The target was the ferric uptake regulation protein from Desulfovibrionaceae.

Target sequence: MSFITDIMKTAEQVFIEFLKENNLSMTPQRKIIVETFLETEGHFSAERLCGLVKGKASEIGQATIYRTLKLLVDSGLAESIEVGDGSALYEHSYGHDHHDHLICVHCNRKIEIYDDAIEKRQEEVASELGFKLTRHRMYLFGICPECAGQES

Starting minibinder sequence: SPRRKRRIRRLKREFSRQLLTLQKAFEKAARKIKDKRKKKIARFFAKLIKDARPLAQKEFDDLLKTDDNEGLEALVREVRQFIHELRKTLRKLQ

Here is the predicted structure of the unmutated complex.
Amino acid sequence: MSFITDIMKTAEQVFIEFLKENNLSMTPQRKIIVETFLETEGHFSAERLCGLVKGKASEIGQATIYRTLKLLVDSGLAESIEVGDGSALYEHSYGHDHHDHLICVHCNRKIEIYDDAIEKRQEEVASELGFKLTRHRMYLFGICPECAGQES
Amino acid sequence: SPRRKRRIRRLKREFSRQLLTLQKAFEKAARKIKDKRKKKIARFFAKLIKDARPLAQKEFDDLLKTDDNEGLEALVREVRQFIHELRKTLRKLQ
Repeated sequence: MSFITDIMKTAEQVFIEFLKENNLSMTPQRKIIVETFLETEGHFSAERLCGLVKGKASEIGQATIYRTLKLLVDSGLAESIEVGDGSALYEHSYGHDHHDHLICVHCNRKIEIYDDAIEKRQEEVASELGFKLTRHRMYLFGICPECAGQES
Repeated sequence: SPRRKRRIRRLKREFSRQLLTLQKAFEKAARKIKDKRKKKIARFFAKLIKDARPLAQKEFDDLLKTDDNEGLEALVREVRQFIHELRKTLRKLQ
């Protein structure tokens, strides 16, 4: 079991404690919504989450999904971001996402990467230009070892 | 190998220290923040780090029993990324 999986389970338990503090419980429907939310990468609309949840359990009503999403935001597990048209996008607040990738131009093999020096330099560059860096996504394109060996 | 075991123990100790420092920073932020929503986020992360820290320690302890170098490098990447995201979140709250 990876450390990332452990973090997701831990975040779910912290949310269960939040529910208890507010005289609520982790119902089966709420569990499905929370698990779907935790599996969903990046920024997404409430409508997208509803579609994903209903794909797993069509009986779960939209109102229940929106109420659980509000609980996720109130707990600190989710963040909301207002976009230009006044609607909201959501993102889970914990763990990491693998925004940086190496992509083979020949076979489209994609390797997620993380490197402390790259992360620090991205923040420094943003800061030097007066930006508060909030997120990033970087793609590196090249030739993987398997394709490089076949070309020789 | 003794060199690999020394490295694992060093990484375990260093990451545990960094996570404890972050836990305390989020706890301090939770006490100082006036905004009710941001205060709850700070509390959430303090609890998350407190619970995750022994899990990271256990993962390093398990790797002391093996020769799994891919698993070691994966764990190091994952813990570093977790710490990085925690630091970003702390800055957003302040």

All structures and outcomes were computed rather than measured, with each effect judged by comparing predicted interfaces.

## Round 1: F44->M and F82->D

The starting design served as the first reference. In it, F44 on helix 2 lay against target A11, V14, S75, G76 and L77, and F82 on helix 3 against target F3 and I7. When F44->M and F82->D were introduced, the predicted complex was much weaker. The variant could not be placed reliably. Removing aromatic rings and putting a charge beside nonpolar residues could both have hurt, but their effects were not separable.

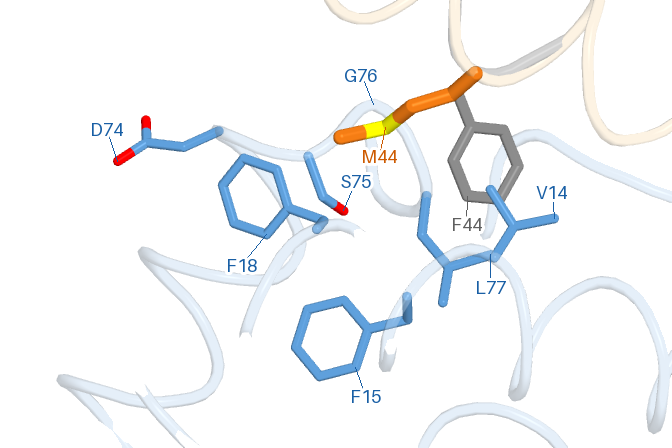
F44->M laid onto the reference pose, with the old side chain gray, the new one orange and target residues, including V14, G76 and L77, blue. The close-ups each come from a single predicted structure, whose polar contacts are dashed; a bond that most other predictions lack is treated as absent in the text.

## Round 2: R37->F

Binder R37, on helix 2, only grazed target V73 and E79. After R37->F, the binder showed a large loss in predicted affinity. No dependable pose emerged to explain it, although arginine plausibly suited the acidic surroundings better than a nonpolar ring.

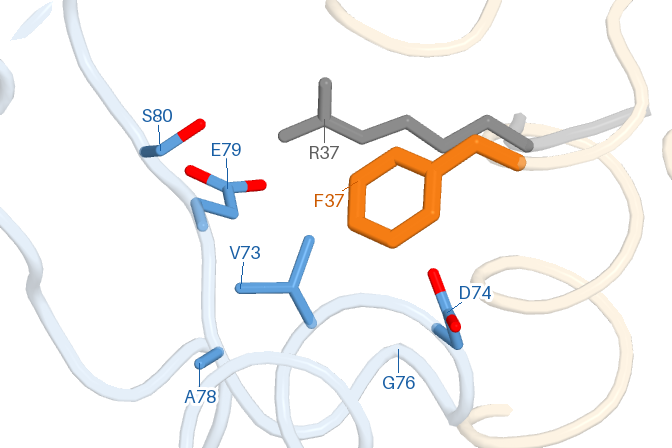
R37->F laid onto the reference pose, near target V73, D74 and E79.

## Round 3: I41->R

The substitution I41->R replaced a helix 2 side chain that rested on target G76. Its predicted effect was to strengthen the interaction greatly. Arginine kept that contact, hydrogen-bonded to the G76 backbone and formed a salt bridge with target E79. Elsewhere, binder E59 reached target F3, while binder E85 left target H96. The gain probably came from a side chain that could both lie along the target loop and engage its polar groups. This variant became the reference.

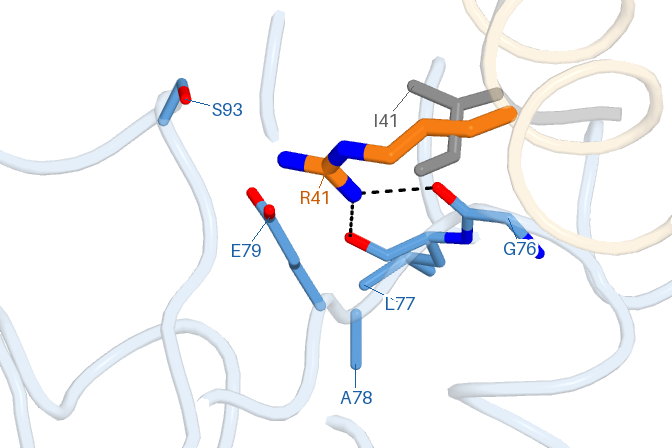
I41->R beside target G76, L77, A78 and E79.

## Round 4: T89->Y

Binder T89, late in helix 3, made only glancing contact with target S93. When T89->Y was introduced, the modelled complex was much weaker. Tyrosine packed against target S93 and H96, but binder R41 lost its hydrogen bond to target G76. Making room for the ring may have disturbed a more valuable interaction.

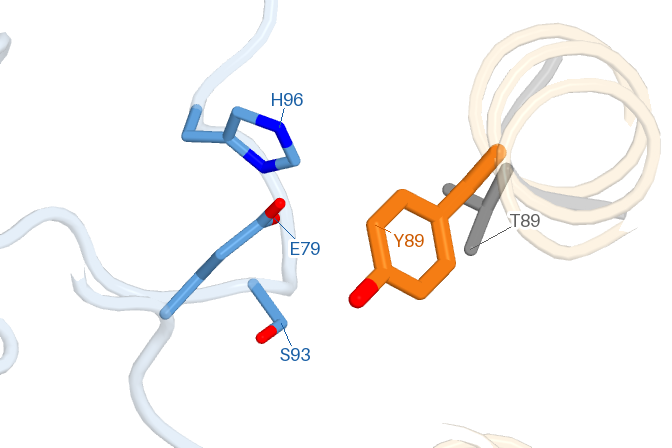
T89->Y near target E79, S93 and H96, with the old binder laid onto the new pose.

## Round 5: R41->L and E70->M

Binder R41 engaged target G76 and E79, whereas E70, on binder helix 3, had no consistent partner. After R41->L and E70->M, predicted affinity fell far below that of the reference, and the binder's placement became uncertain. Leucine could supply neither the hydrogen bond nor the salt bridge of arginine, a likely cause, though a contribution from E70->M could not be excluded.

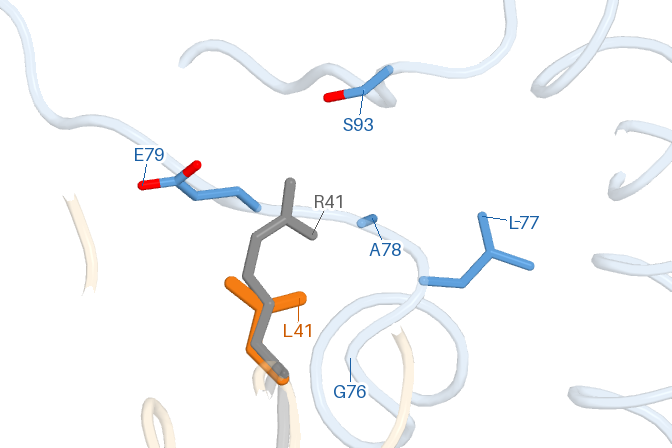
R41->L laid onto the reference pose, near target G76 and E79.

## Round 6: F44->L

The substitution F44->L removed the ring seated among target A11, V14, G76 and L77. The central result was a greatly weakened predicted interaction, with no reliable binding pose. Since leucine is also nonpolar, this patch seemed to need the size or flat shape of phenylalanine as well.

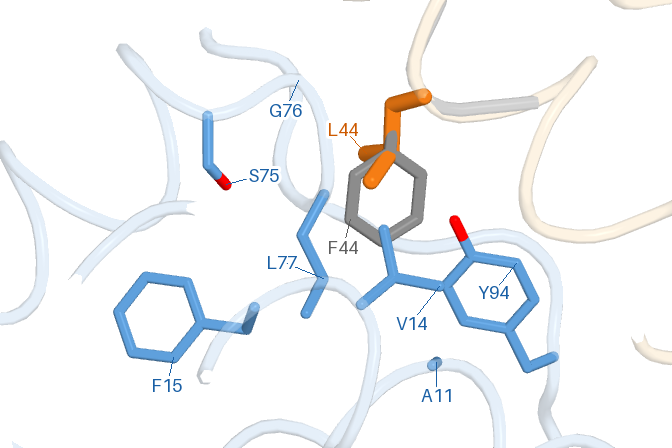
F44->L laid onto the reference pose, among target A11, V14, G76 and L77.

## Round 7: L55->K

Binder L55, on helix 2, leaned on target D6. When L55->K was introduced, the predicted complex was about as tight as before. Lysine hydrogen-bonded to target T10 instead, apparently an even trade at a position tolerant of polarity. The reference kept L55.

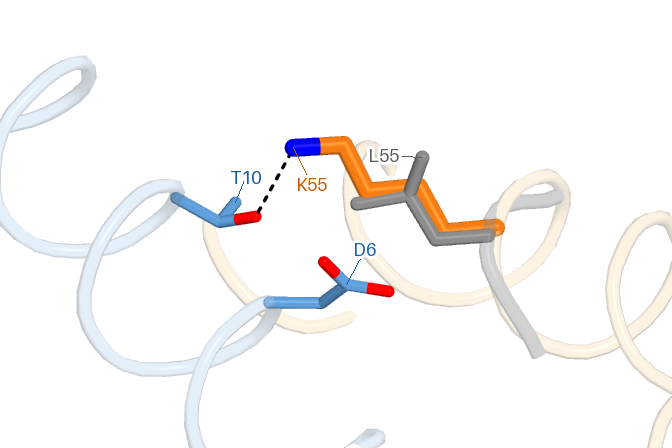
L55->K beside target D6 and T10.

## Round 8: F45->Y

Binder F45, on helix 2, packed against target Y94. After F45->Y, the binder showed a loss in computed affinity. Tyrosine retained that contact and added packing and a hydrogen bond with target S93, while binder R37 gained a salt bridge to target D74. These contacts did not explain the loss, though stripping water from the hydroxyl may have cost more than its new bond returned.

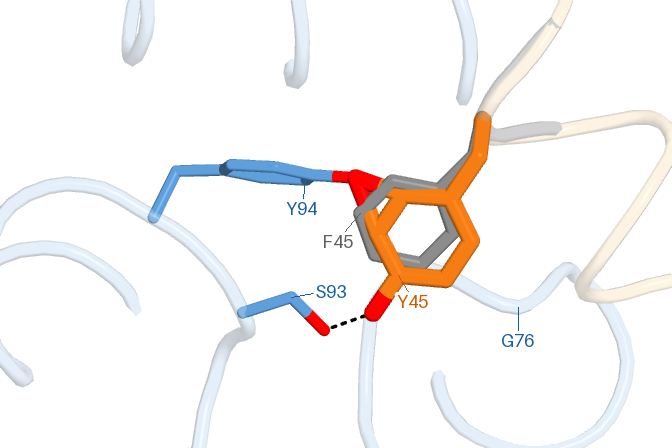
F45->Y near target S93 and Y94, with the old binder laid onto the new pose.

## Round 9: A56->T

The substitution A56->T enlarged a small helix 2 residue that sat against target F3. The predicted consequence was a much weaker interaction. The binder shifted, leaving T56 only brushing target R67. Binder F45, E59 and E78 lost their packing with target Y94, F3 and I4, respectively. A branched side chain probably could not fit where alanine had met the target's ring.

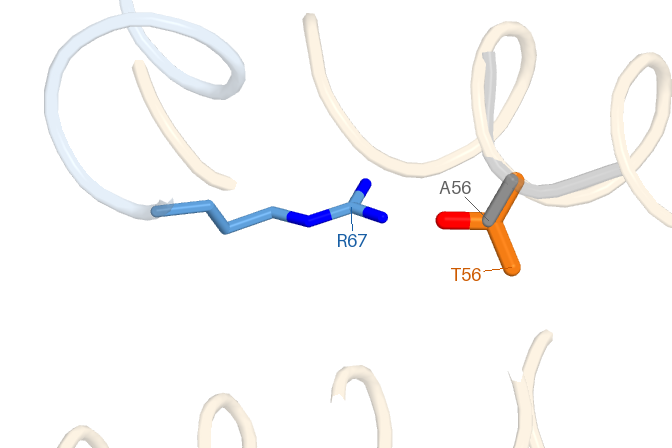
A56->T near target R67, with the old binder laid onto the new pose.

## Round 10: F44->L and D51->L

On helix 2, binder F44 covered target A11, V14, G76 and L77, and binder D51 lay near the like charge of target E17. When F44->L and D51->L were introduced, the modelled complex was much weaker. L44 no longer reached target A11, and L51 rested on target T10. Binder K40 gained contacts with target D74 and S75, but binder R41 lost its packing with target G76. Given round 6, F44->L was probably enough to account for the decline.

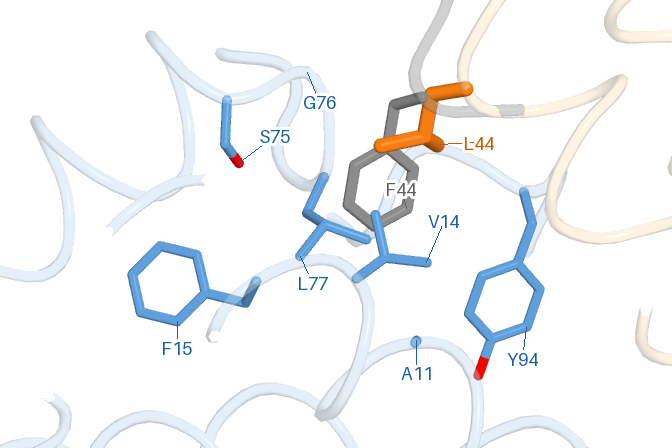
F44->L among target A11, V14, G76 and L77.

## Round 11: K47->H

Binder K47, on helix 2, lay across target V14 and formed a salt bridge with target E17. After K47->H, the binder showed a steep loss in predicted affinity. Histidine kept the packing but offered E17 only a hydrogen bond. Being shorter and mostly neutral, it was presumably a poorer partner for an acidic surface.

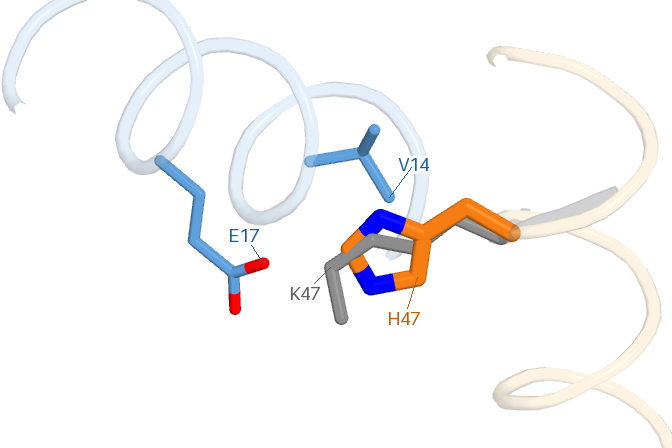
K47->H beside target V14 and E17.

## Round 12: K40->N

The substitution K40->N shortened a helix 2 side chain that skimmed target D74, S75 and G76. Its key predicted effect was a much stronger interaction. Asparagine hydrogen-bonded to the backbone of target D74, and binder R37 gained a salt bridge with that residue's side chain. A compact amide may have settled against the backbone more readily than flexible lysine. This variant, carrying N40 and R41, became the reference.

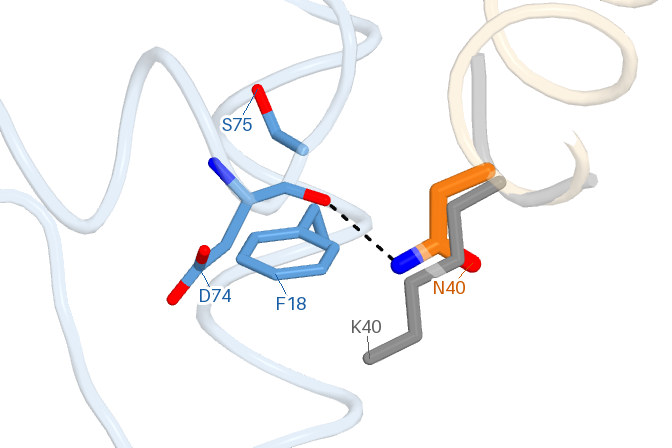
K40->N near target F18, D74 and S75, with the old binder laid onto the new pose.

## Round 13: D51->L

Binder D51 now touched target T10 and remained close to target E17. When D51->L was introduced alone, the predicted complex was essentially no different in strength. Leucine kept the T10 contact and removed the pairing of like charges, suggesting that the repulsion had cost little. The substitution was not carried forward.

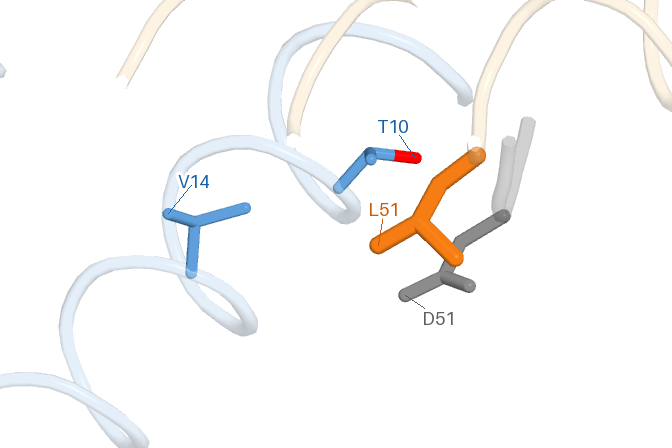
D51->L beside target T10 and V14.

## Round 14: E78->Q and E85->Q

On helix 3, binder E78 packed against target F3 and I4 and hydrogen-bonded to their backbone, while binder E85 grazed target S93, Y94 and G95. After E78->Q and E85->Q, predicted affinity was roughly level with that of the reference, which was retained. Q78 preserved the contacts of glutamate, Q85 stayed marginal, and binder H84 gained packing with target E119. Neither negative charge appeared essential.

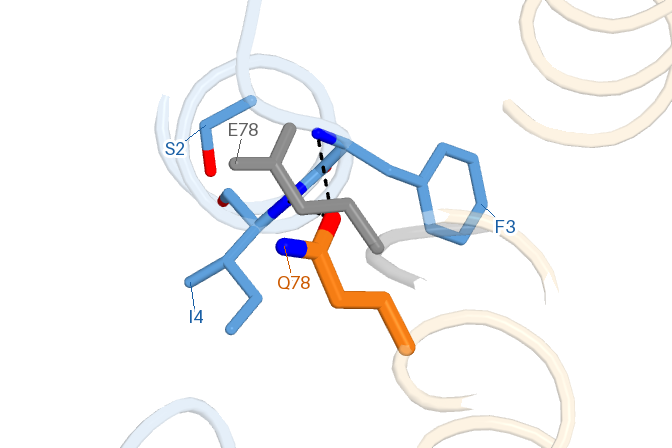
E78->Q beside target S2, F3 and I4.

## Round 15: E85->Y

The substitution E85->Y put a ring where glutamate had lightly touched target S93, Y94 and G95. The upshot was a weaker predicted interaction. Tyrosine packed against target S93 and Y94, but binder L48 lost its own contact with Y94. The added bulk may have displaced better packing than it supplied.

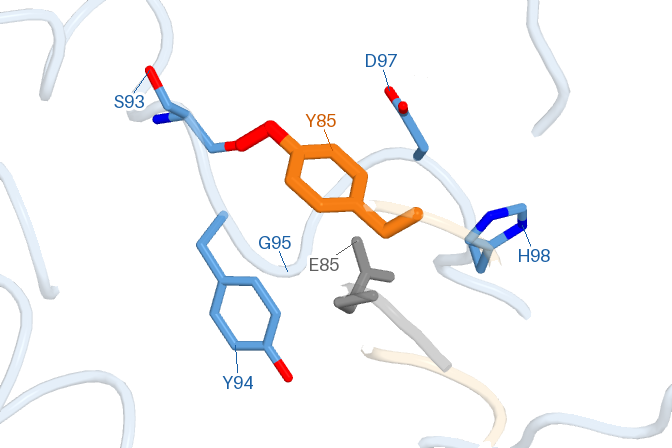
E85->Y beside target S93, Y94 and G95.

## Round 16: E59->H and A74->K

Binder E59, on helix 2, touched target F3 but lay near the negative charge of target D6. Binder A74, on helix 3, had no lasting contact. When E59->H and A74->K were introduced, the predicted complex was tighter. H59 packed against target S2 and F3 and hydrogen-bonded to D6, K74 just reached target S2, and binder F44 gained contact with target Y94. Exchanging repulsion for a hydrogen bond was a plausible reason, but neither substitution was tested alone. Both entered the reference.

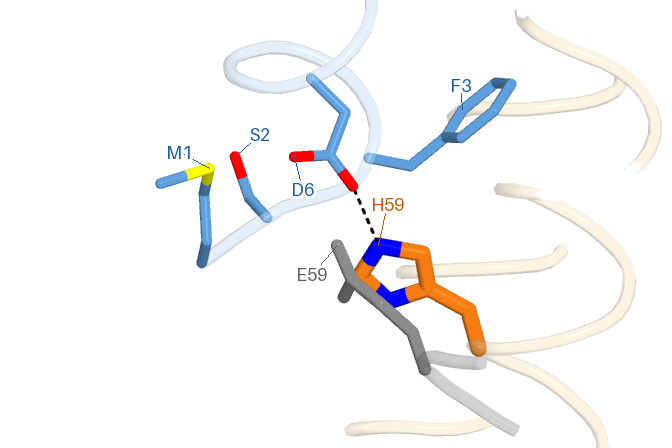
E59->H beside target M1, S2, F3 and D6.

## Round 17: T89->V

Binder T89 still only brushed target S93. After T89->V, the binder showed approximate parity with the reference in computed affinity. Valine made the same faint contact, which, taken with round 4, suggested that size mattered more here than the hydroxyl. The reference kept T89.

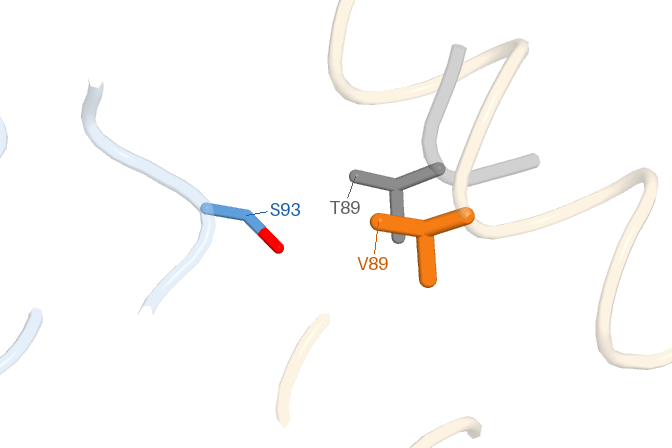
T89->V beside target S93.

## Round 18: R41->N and F45->W

The substitutions R41->N and F45->W replaced the arginine that engaged target G76 and E79 and the ring that met target Y94. Together they were predicted to weaken the interaction greatly. N41 kept the backbone hydrogen bond but lost the packing and salt bridge, and W45 lay against target S93 and Y94. Binder L48 gained target I7, while binder F44 lost target Y94. The missing charge, the larger ring or both could have been responsible.

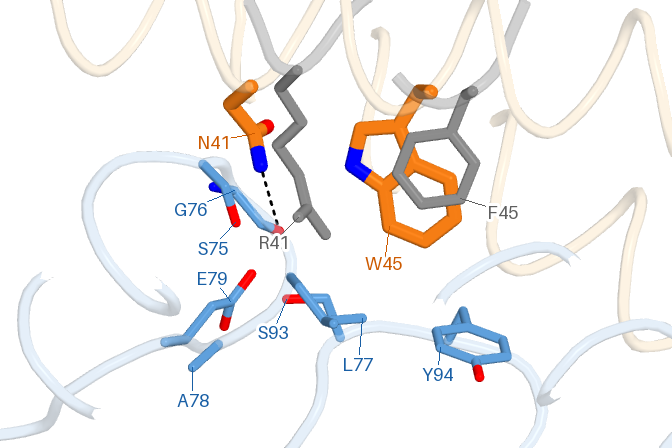
R41->N and F45->W near target G76, E79, S93 and Y94.

## The resulting design

The best design of the series was the round 16 variant, which carried K40->N, I41->R, E59->H and A74->K. Its interface was modelled with confidence, and its predicted binding ranked far above that of the start.

Final sequence: SPRRKRRIRRLKREFSRQLLTLQKAFEKAARKIKDKRKKNRARFFAKLIKDARPLAQKHFDDLLKTDDNEGLEKLVREVRQFIHELRKTLRKLQ

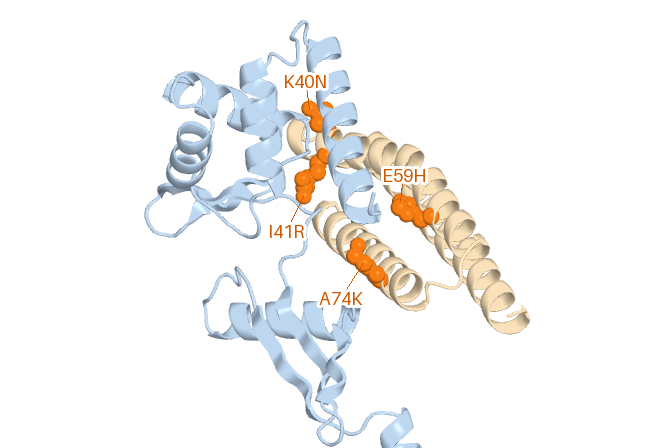
The final complex, with the target pale blue, the binder pale orange and the side chains that differ from the start as orange spheres.

The predictions favored a closely fitted nonpolar core. On helix 2, this meant phenylalanine at binder position 44 against target A11, V14 and L77, phenylalanine at 45 against target Y94, and a small alanine at 56 against target F3. Binder L48, L75, V79 and F82 completed this surface, though none was varied alone.

Around the core, they favored polar side chains of suitable reach: arginine at binder position 37 and asparagine at 40 for target D74, arginine at 41 for target G76 and E79, and lysine at 47 for target E17 or, in the final model, E21. Histidine at 59, facing target D6, was favored jointly with lysine at 74. At 78, either an acid or an amide appeared able to hold the target backbone, and positions 51 and 55 tolerated the changes in polarity tried.

The predictions argued against shrinking binder F44, enlarging F45 or A56, removing the positive side chains at 37, 41 or 47, and placing tyrosine at 85 or 89. Larger rings repeatedly added contacts yet lowered predicted affinity, so fit appeared to matter more to this target than added bulk.